Q: The target is a Sel1 repeat family protein from Pseudomonadota: MLIAALLAAAFPAPVSLDEIAVYDRLDWPREVTECDRLAAHPDDPERVAEGVAQGDVDLVAARAACEAAVAADPDNPRLNYQLARVNGYAGSHDEGQPFRDAALRAGYPQSLFVVGYIRLTGWDGRPADACYGGELIRRSARAGRFAGLVGFPHYALTGRFAGCPSDQPRIDRDEIARFLDHAEADARGFYQELLVIHLRLRMDERMGE

The starting design is a 72-residue minibinder: MDKEIKELLKKIISGDVKSKKESKELFREIIKIGREKGLLDDDFDFEEVEEVLDDDDIDIMDFIYRKALGKP

In silico complex, binder last:
């Protein structure tokens, strides 16, 4: 239980940015499974069933359904994401890591944002890494995930990437403007619309008109 | 979105606002205009807004961001 036991407590290496594919829904089966019915995230742009809010997820049923779905289709990013989601809610965040990594490697848009947020904030107890997390959030924005479309501009404009390498993440005004144009088109409800307007005004102030 | 709301947001951003209290007063006006013009969601929580306005530690932009996104 010397050094080997201490190594067993080490965090797994993060998925390398170079390993992360560009997600294409046409590469994967889209038949609705019981996992989708029980565990789809309401804000997941690639979901194939109606979303189930966190408080409405039946953890026992959803975990069993998603374990079965992943066993039948082990590489499917949508199903891996949903299994990781349910493991996180069940207090088994670390047990969800292999599924979270699989969805991330495929570039699954929801996973890009979720893992990016976890790494930016240090939510899972690992030291925060805003540069890596910020690049994942930028990629989630390019993939059309609403939280990325507003989140990346928000973090860039509030200085969260100060001290990062210049390309991790790249901070480009024209790209941020395109993210906010997309967010404006997809915004639903008062607070989302208000946030987009605010971020555009802040972009104009801090990055030039 | 509404031109009046946009102008109030500009005031919050521009640095003419020198305190969280003034920013919160402008946010209250934004919500009032949203209500008057029917822009608020059917399930809009006015009590939550009053709690934010009374809490000196809450930043209005962080609140808006949280409400817009929910939790990951």
């Amino acid at each position: 239980m010397l050094i080997a036991a201490l190594l067993a407590a080490a965090f797994p290496a993060p998925v390398s940015l170079d390993e992360i594919a560009v997600y294409d829904r046409l590469d994967w089966p889209r038949e609705v499974t019981e996992c989708d019915r029980l565990a789809a995230h309401p804000d997941d742009p690639e979901r194939v069933a109606e979303g189930v809010a966190q408080g409405d997820v039946d953890l026992v049923a959803a975990r069993a359904a998603c374990e079965a779905a992943v066993a039948a289709d082990p590489d499917n990013p949508r199903l891996n994401y949903q299994l990781a989601r349910v493991n996180g809610y069940a207090g088994s965040h670390d047990e969800g890591q292999p599924f979270r990594d699989a969805a991330l490697r495929a570039g699954y848009p929801q996973s890009l944002f979720v893992v990016g947020y976890i790494r930016l904030t240090g939510w899972d107890g690992r030291p925060a890494d805003a540069c890596y997390g910020g690049e994942l959030i930028r990629r989630s924005a390019r993939a059309g995930r609403f939280a990325g479309l507003v989140g990346f501009p928000h973090y860039a404009l509030t200085g969260r990437f100060a001290g990062c390498p210049s390309d991790q993440p790249r901070i480009d005004r024209d790209e941020i403007a395109r993210f906010l144009d997309h967010a404006e088109a997809d915004a639903r409800g008062f607070y989302q619309e208000l946030l987009v307007i605010h971020l555009r005004l802040r972009m104009d102030e801090r990055m030039g008109e | 979105m509404d031109k009046e709301i946009k102008e109030l947001l500009k005031k919050i951003i521009s640095g003419d606002v020198k305190s969280k209290k003034e920013s919160k007063e402008l946010f209250r006006e934004i919500i009032k205009i949203g209500r008057e013009k029917g822009l608020l969601d059917d399930d809009f929580d006015f009590e939550e807004v009053e709690e934010v306005l009374d809490d000196d530690d809450i930043d209005i932009m962080d609140f808006i961001y949280r409400k817009a996104l929910g939790k990951p």

How does it sit?

A: Helix 1 lies along the target's Leu194, Ile197, His198 and Leu201. Helix 2 and the following loop cover Phe190, while helix 4 runs from Tyr191 and Leu195 across to Ala147 and His154. All structures and binding effects here are computed, not measured.

Residues numbered up to 72 are the binder's, and those above 100 are the target's. Each step is compared with the template, the best design so far.

Q: Swapping Tyr65 to Ser would impair recognition of the target. True?

A: True, recognition is predicted to suffer. This helix 4 tyrosine rests against Gly151, His154 and Leu195 and hydrogen-bonds to Tyr155. Serine only grazes Leu195, probably leaving the pocket underfilled.

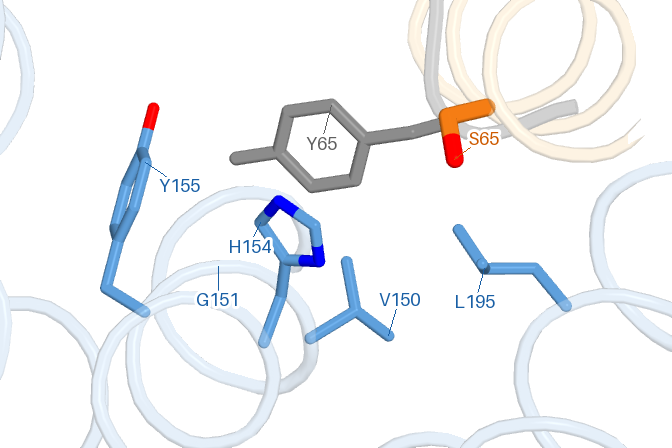
Tyr65 to Ser near His154, Tyr155 and Leu195, with the old side chain gray, the new one orange and target residues blue. Only one of the repeated predictions is pictured each time, with dashes for its possible hydrogen bonds; some don't hold up in repeat predictions, and the text doesn't count them.

Q: What is the expected effect of Leu40 to Tyr?

A: It is expected to diminish binding sharply. Either loop residue touches Phe190, but with tyrosine, Ile30, Leu39 and Ile64 each lose a contact. The larger ring may displace its neighbours.

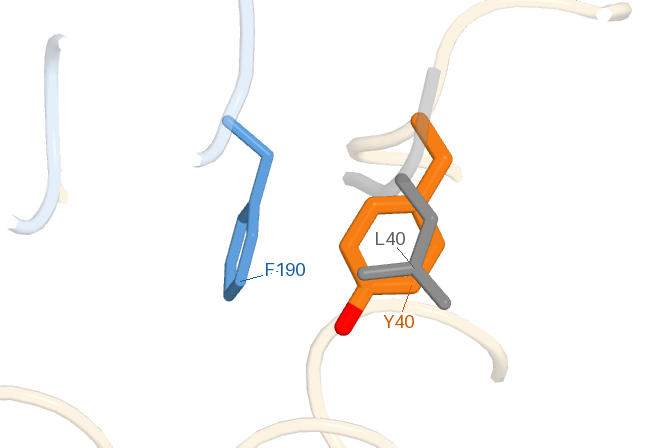
Leu40 to Tyr beside the target's Phe190.

Q: With Met1 to Asn, Lys6 to Arg and Phe63 to Ser together, would binding remain the same?

A: No, predicted binding falls steeply, and the binder cannot be placed reliably. Met1 at the N-terminus meets Glu193 and Ile197, Lys6 meets Ile197 and Leu201, and Phe63 meets Tyr191. Lost hydrophobic surface is a plausible cause, but no single swap can be blamed.

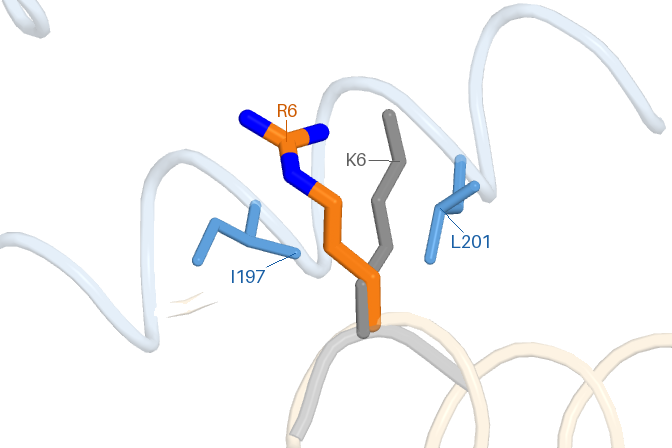
Lys6 to Arg with the target's Ile197 and Leu201.

Q: Is Ile64 to Gly an improvement or a regression?

A: A large predicted regression, with no trustworthy bound arrangement. Ile64 sits against Leu194 and Leu195. Glycine offers them no side chain and may also loosen helix 4.

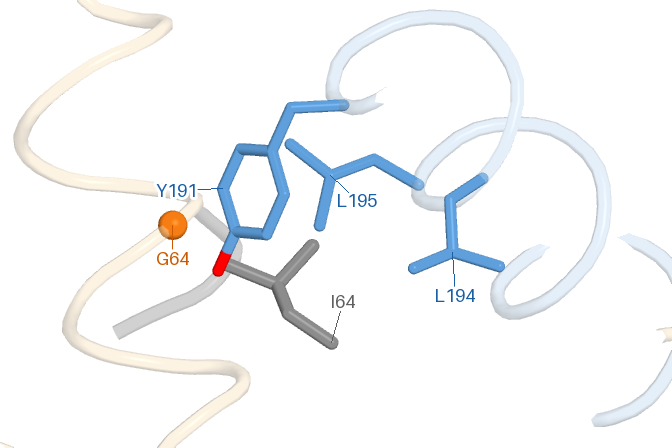
Ile64 to Gly near the target's Tyr191, Leu194 and Leu195.

Q: Would ordering Phe27 to Lys give me a better binder?

A: No, a far worse one is predicted, and its placement is uncertain. Phe27, in helix 2, only brushes Tyr191 and Leu194, so those contacts explain little. Perhaps the ring supports the binder's core, where a charge would be costly.

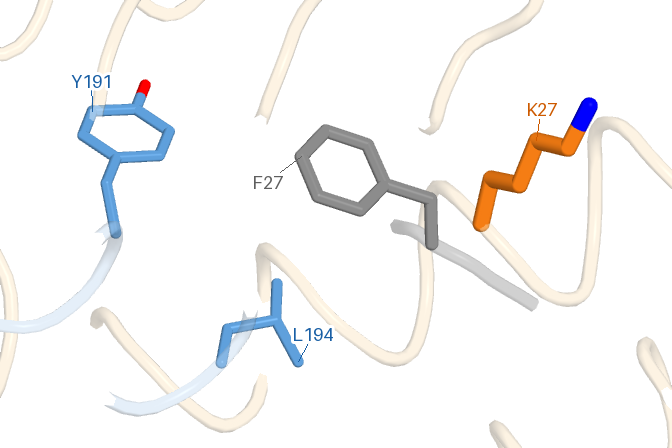
Phe27 to Lys near the target's Tyr191 and Leu194.

Q: Does Lys71 to Ile damage the interface?

A: No, it is predicted to benefit binding. Lysine in this tail position finds no lasting partner, whereas isoleucine settles against Tyr117, a ring that suits a nonpolar neighbour. This design becomes the template.

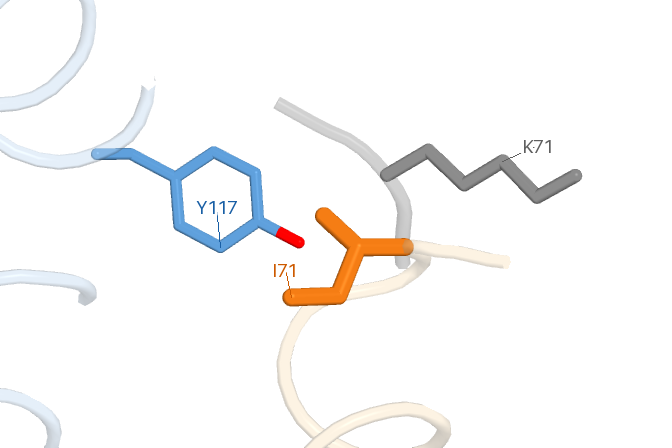
Lys71 to Ile beside the target's Tyr117.

Q: Ile71 to Val would impair recognition. True?

A: True, according to the prediction. Valine still reaches Tyr117 but, being a carbon smaller, probably covers it less well. Ile71 stays.

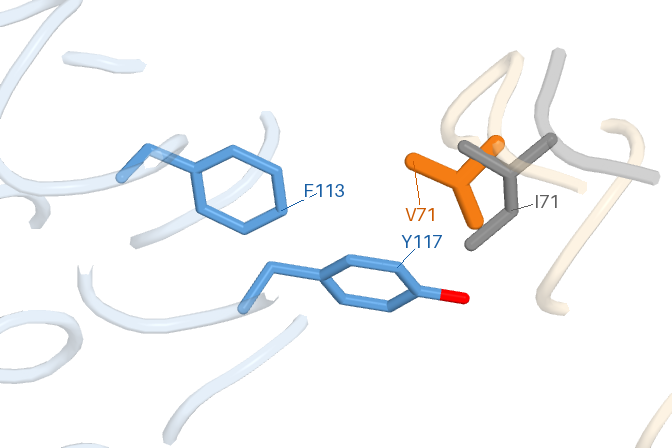
Ile71 to Val with the target's Phe113 and Tyr117.

Q: What should Lys6 to Glu do to binding?

A: It is expected to have little effect. In this template, the helix 1 lysine touches Ile197, while glutamate touches Leu201. Both can offer a carbon stem, which seems to matter more than charge. The template keeps Lys6.

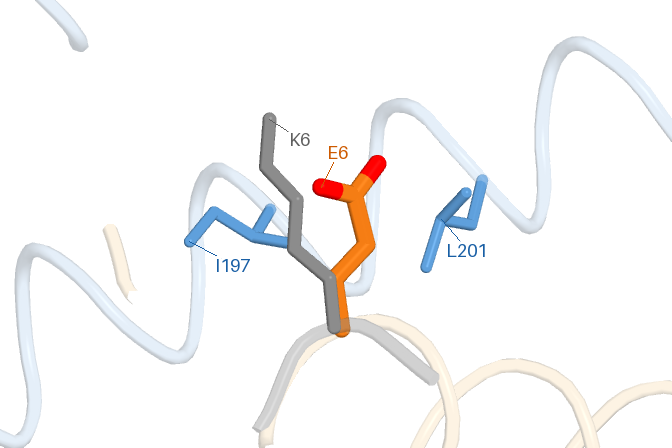
Lys6 to Glu near the target's Ile197 and Leu201.

Q: If Leu9 to Val, Ile13 to Ala and Ile30 to Ser were the only differences, would binding hold steady?

A: No, modelled binding decreases greatly. Position 9 loses Leu194 and His198, position 13 loses His198 and Arg202, and position 30 loses Leu194. Asp41 also gives up its hydrogen bond to the Phe190 backbone. Shrinking all three probably loosens the fit, though their shares are unknown.

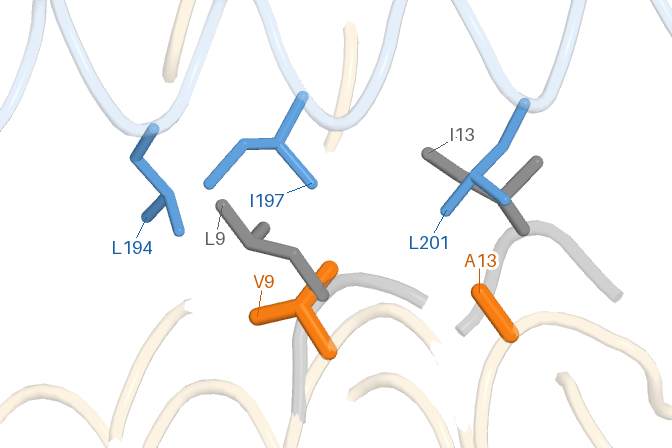
Leu9 to Val and Ile13 to Ala near Leu194, Ile197 and Leu201, with the old binder laid onto the new pose.

Q: Is Phe27 to Tyr an improvement or a regression?

A: A predicted improvement. Where phenylalanine hardly meets the target, tyrosine leans on His198 and hydrogen-bonds to it. Met61 also gains Leu199, though Ile30 leaves Leu194. Unlike lysine, tyrosine keeps the ring while adding a polar tip, which probably explains the gain. Tyr27 joins the template.

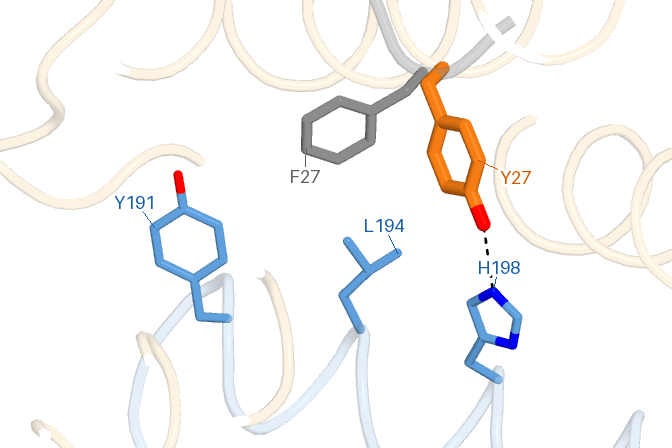
Phe27 to Tyr with the target's Tyr191, Leu194 and His198.

Q: Would the binder's Asp43 to Asn give me a better design?

A: No, an equivalent one is predicted. Neither loop residue engages the target consistently, so Asp43 stays.

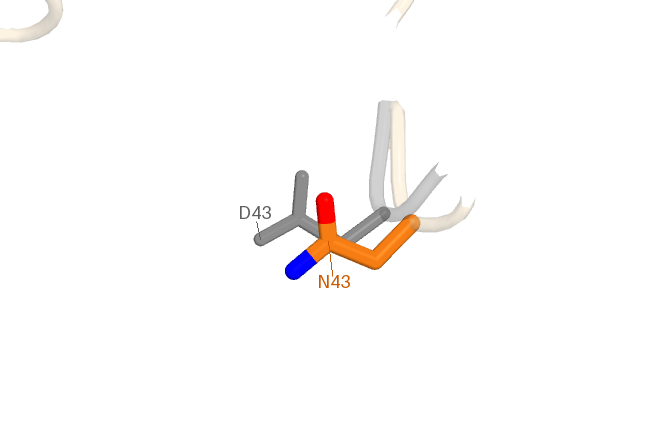
Asp43 to Asn on the binder, with no target residue close enough to draw.

Q: Does Glu50 to Gln harm the interface?

A: No, predicted binding holds. This helix 3 position has no regular target partner, charged or neutral. The template is unchanged.

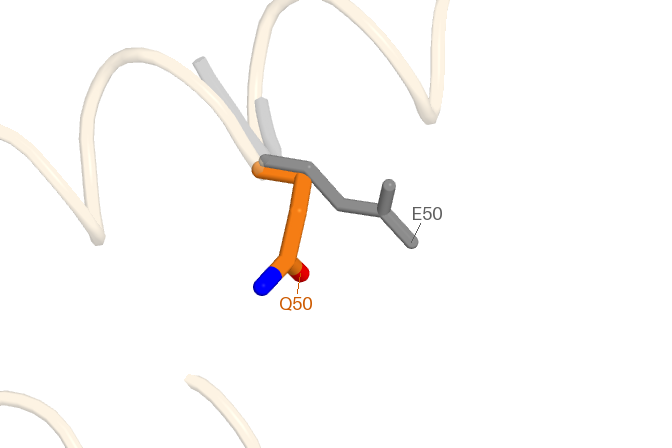
Glu50 to Gln, with no target residue near enough to show.

Q: Ile13 to Val, Gly15 to Pro and Leu69 to Ile together would impair recognition. True?

A: Not true; recognition is predicted to improve. Val13 keeps Leu201 and Arg202 but drops His198 and Glu205, and Pro15, in a loop, just skims Glu205. In helix 4, position 69 keeps Ala147 and trades Phe146 and Val150 for Phe113. Tyr65's hydrogen bond moves from Tyr155 to the Ala147 backbone. This step alone cannot divide the credit, and all three swaps enter the template.

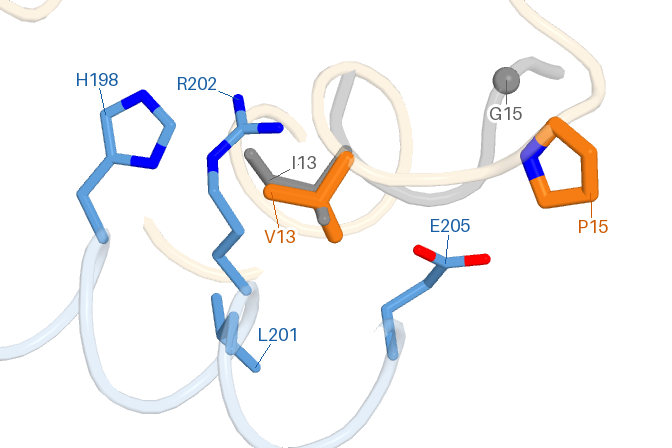
Ile13 to Val and Gly15 to Pro near the target's His198, Leu201, Arg202 and Glu205.

Q: What is the expected effect of Phe63 to Trp?

A: Essentially none is expected. Both helix 4 rings lie against Tyr191, and the larger finds no new partner. Phe63 remains.

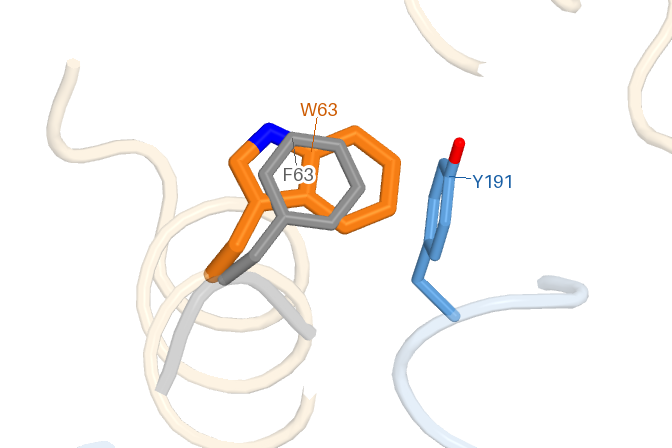
Phe63 to Trp beside the target's Tyr191.

Q: With Val13 to Glu alone, would binding remain the same?

A: Yes, about the same in the prediction. Glutamate keeps valine's contacts with Leu201 and Arg202, adding a salt bridge to Arg202 and a hydrogen bond to His198. The cost of drawing a charge out of water may cancel those gains. Val13 stays.

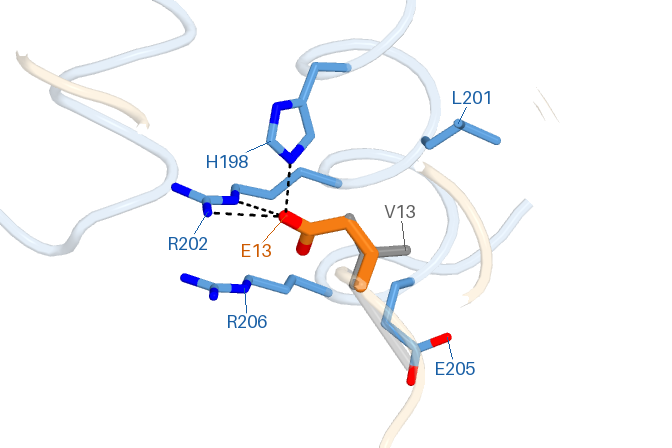
Val13 to Glu with the target's His198, Leu201, Arg202, Glu205 and Arg206.

Q: Is Tyr65 to Phe an improvement or a regression?

A: Neither; it is modelled to perform on par. The hydrogen bond to Ala147 goes, but the ring still meets Val150, Gly151, His154, Tyr155 and Leu195. Alongside the serine result, this suggests the ring matters more than the hydroxyl. Tyr65 is retained.

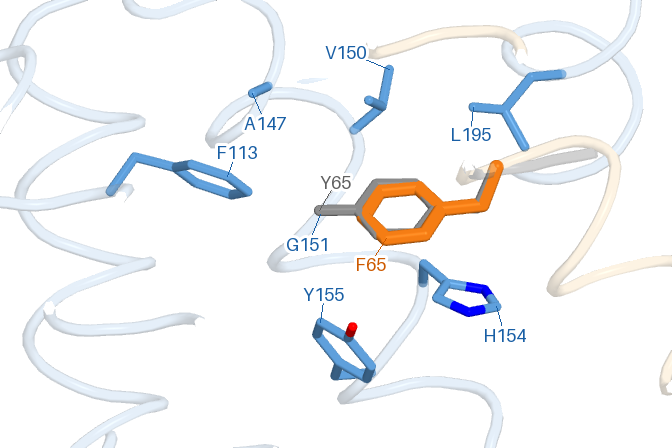
Tyr65 to Phe among target residues including Ala147, Val150, His154, Tyr155 and Leu195.

Q: Would ordering Asp62 to Tyr give me a better binder?

A: No, a worse one is predicted. This helix 4 aspartate hydrogen-bonds to His154, which tyrosine scarcely reaches. Leu9 and Tyr27 also lose His198, and new contacts elsewhere, including Tyr27's hydrogen bond to Tyr191, apparently do not compensate. Asp62 stays.

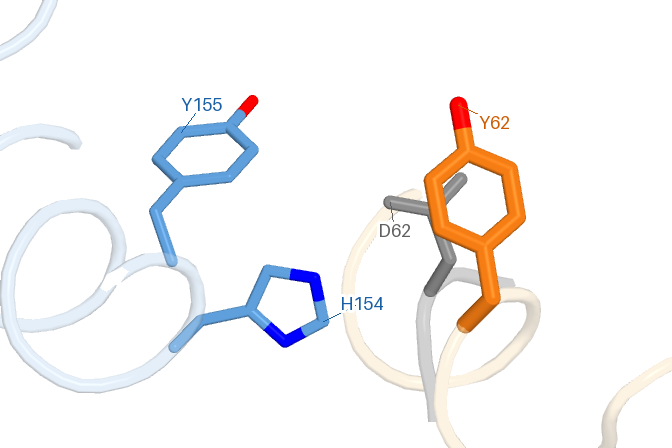
Asp62 to Tyr near the target's His154 and Tyr155.

Q: Does Ile69 to Leu damage the interface?

A: Yes, predicted binding suffers. Leucine leaves Phe113 and returns to Phe146 and Val150, while Tyr65 bonds to Tyr155 again. This isolates one of the earlier combined swaps and suggests that isoleucine's shape, branched near the backbone, fits better here. Ile69 stays.

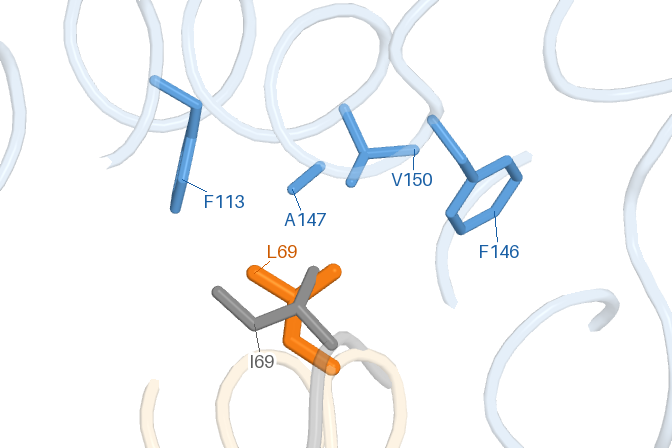
Ile69 to Leu with the target's Phe113, Phe146, Ala147 and Val150.

Q: Which design is best overall?

A: The template carrying Ile13 to Val, Gly15 to Pro, Phe27 to Tyr, Leu69 to Ile and Lys71 to Ile. Its interface is modelled with confidence, and it is predicted to bind far better than the start.

Its sequence is: MDKEIKELLKKIVSPDVKSKKESKELYREIIKIGREKGLLDDDFDFEEVEEVLDDDDIDIMDFIYRKAIGIP

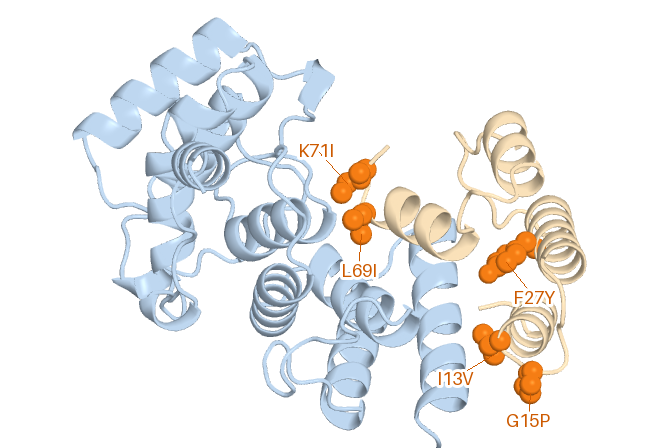
The final complex, with the target pale blue, the binder pale orange and side chains that differ from the start as orange spheres.

Q: What does this target want from a binder?

A: The predictions favor close nonpolar packing, much of it from helix 4: Ile64 on Leu194 and Leu195, an aromatic ring at 65 beside His154, and isoleucines at 69 and 71 against Phe113 and Tyr117. Either Phe or Trp at 63 suits Tyr191, and Leu40 suits Phe190. The favored polar partners are Tyr27 for His198 and Asp62 for His154.

They disfavor shrinking 64, 65 or 71, trimming 9, 13 and 30 together, tyrosine at 40 or 62, lysine at 27 and leucine at 69. Binder positions 6, 13, 43 and 50 each tolerate a change of charge, but even an added salt bridge brings no predicted gain.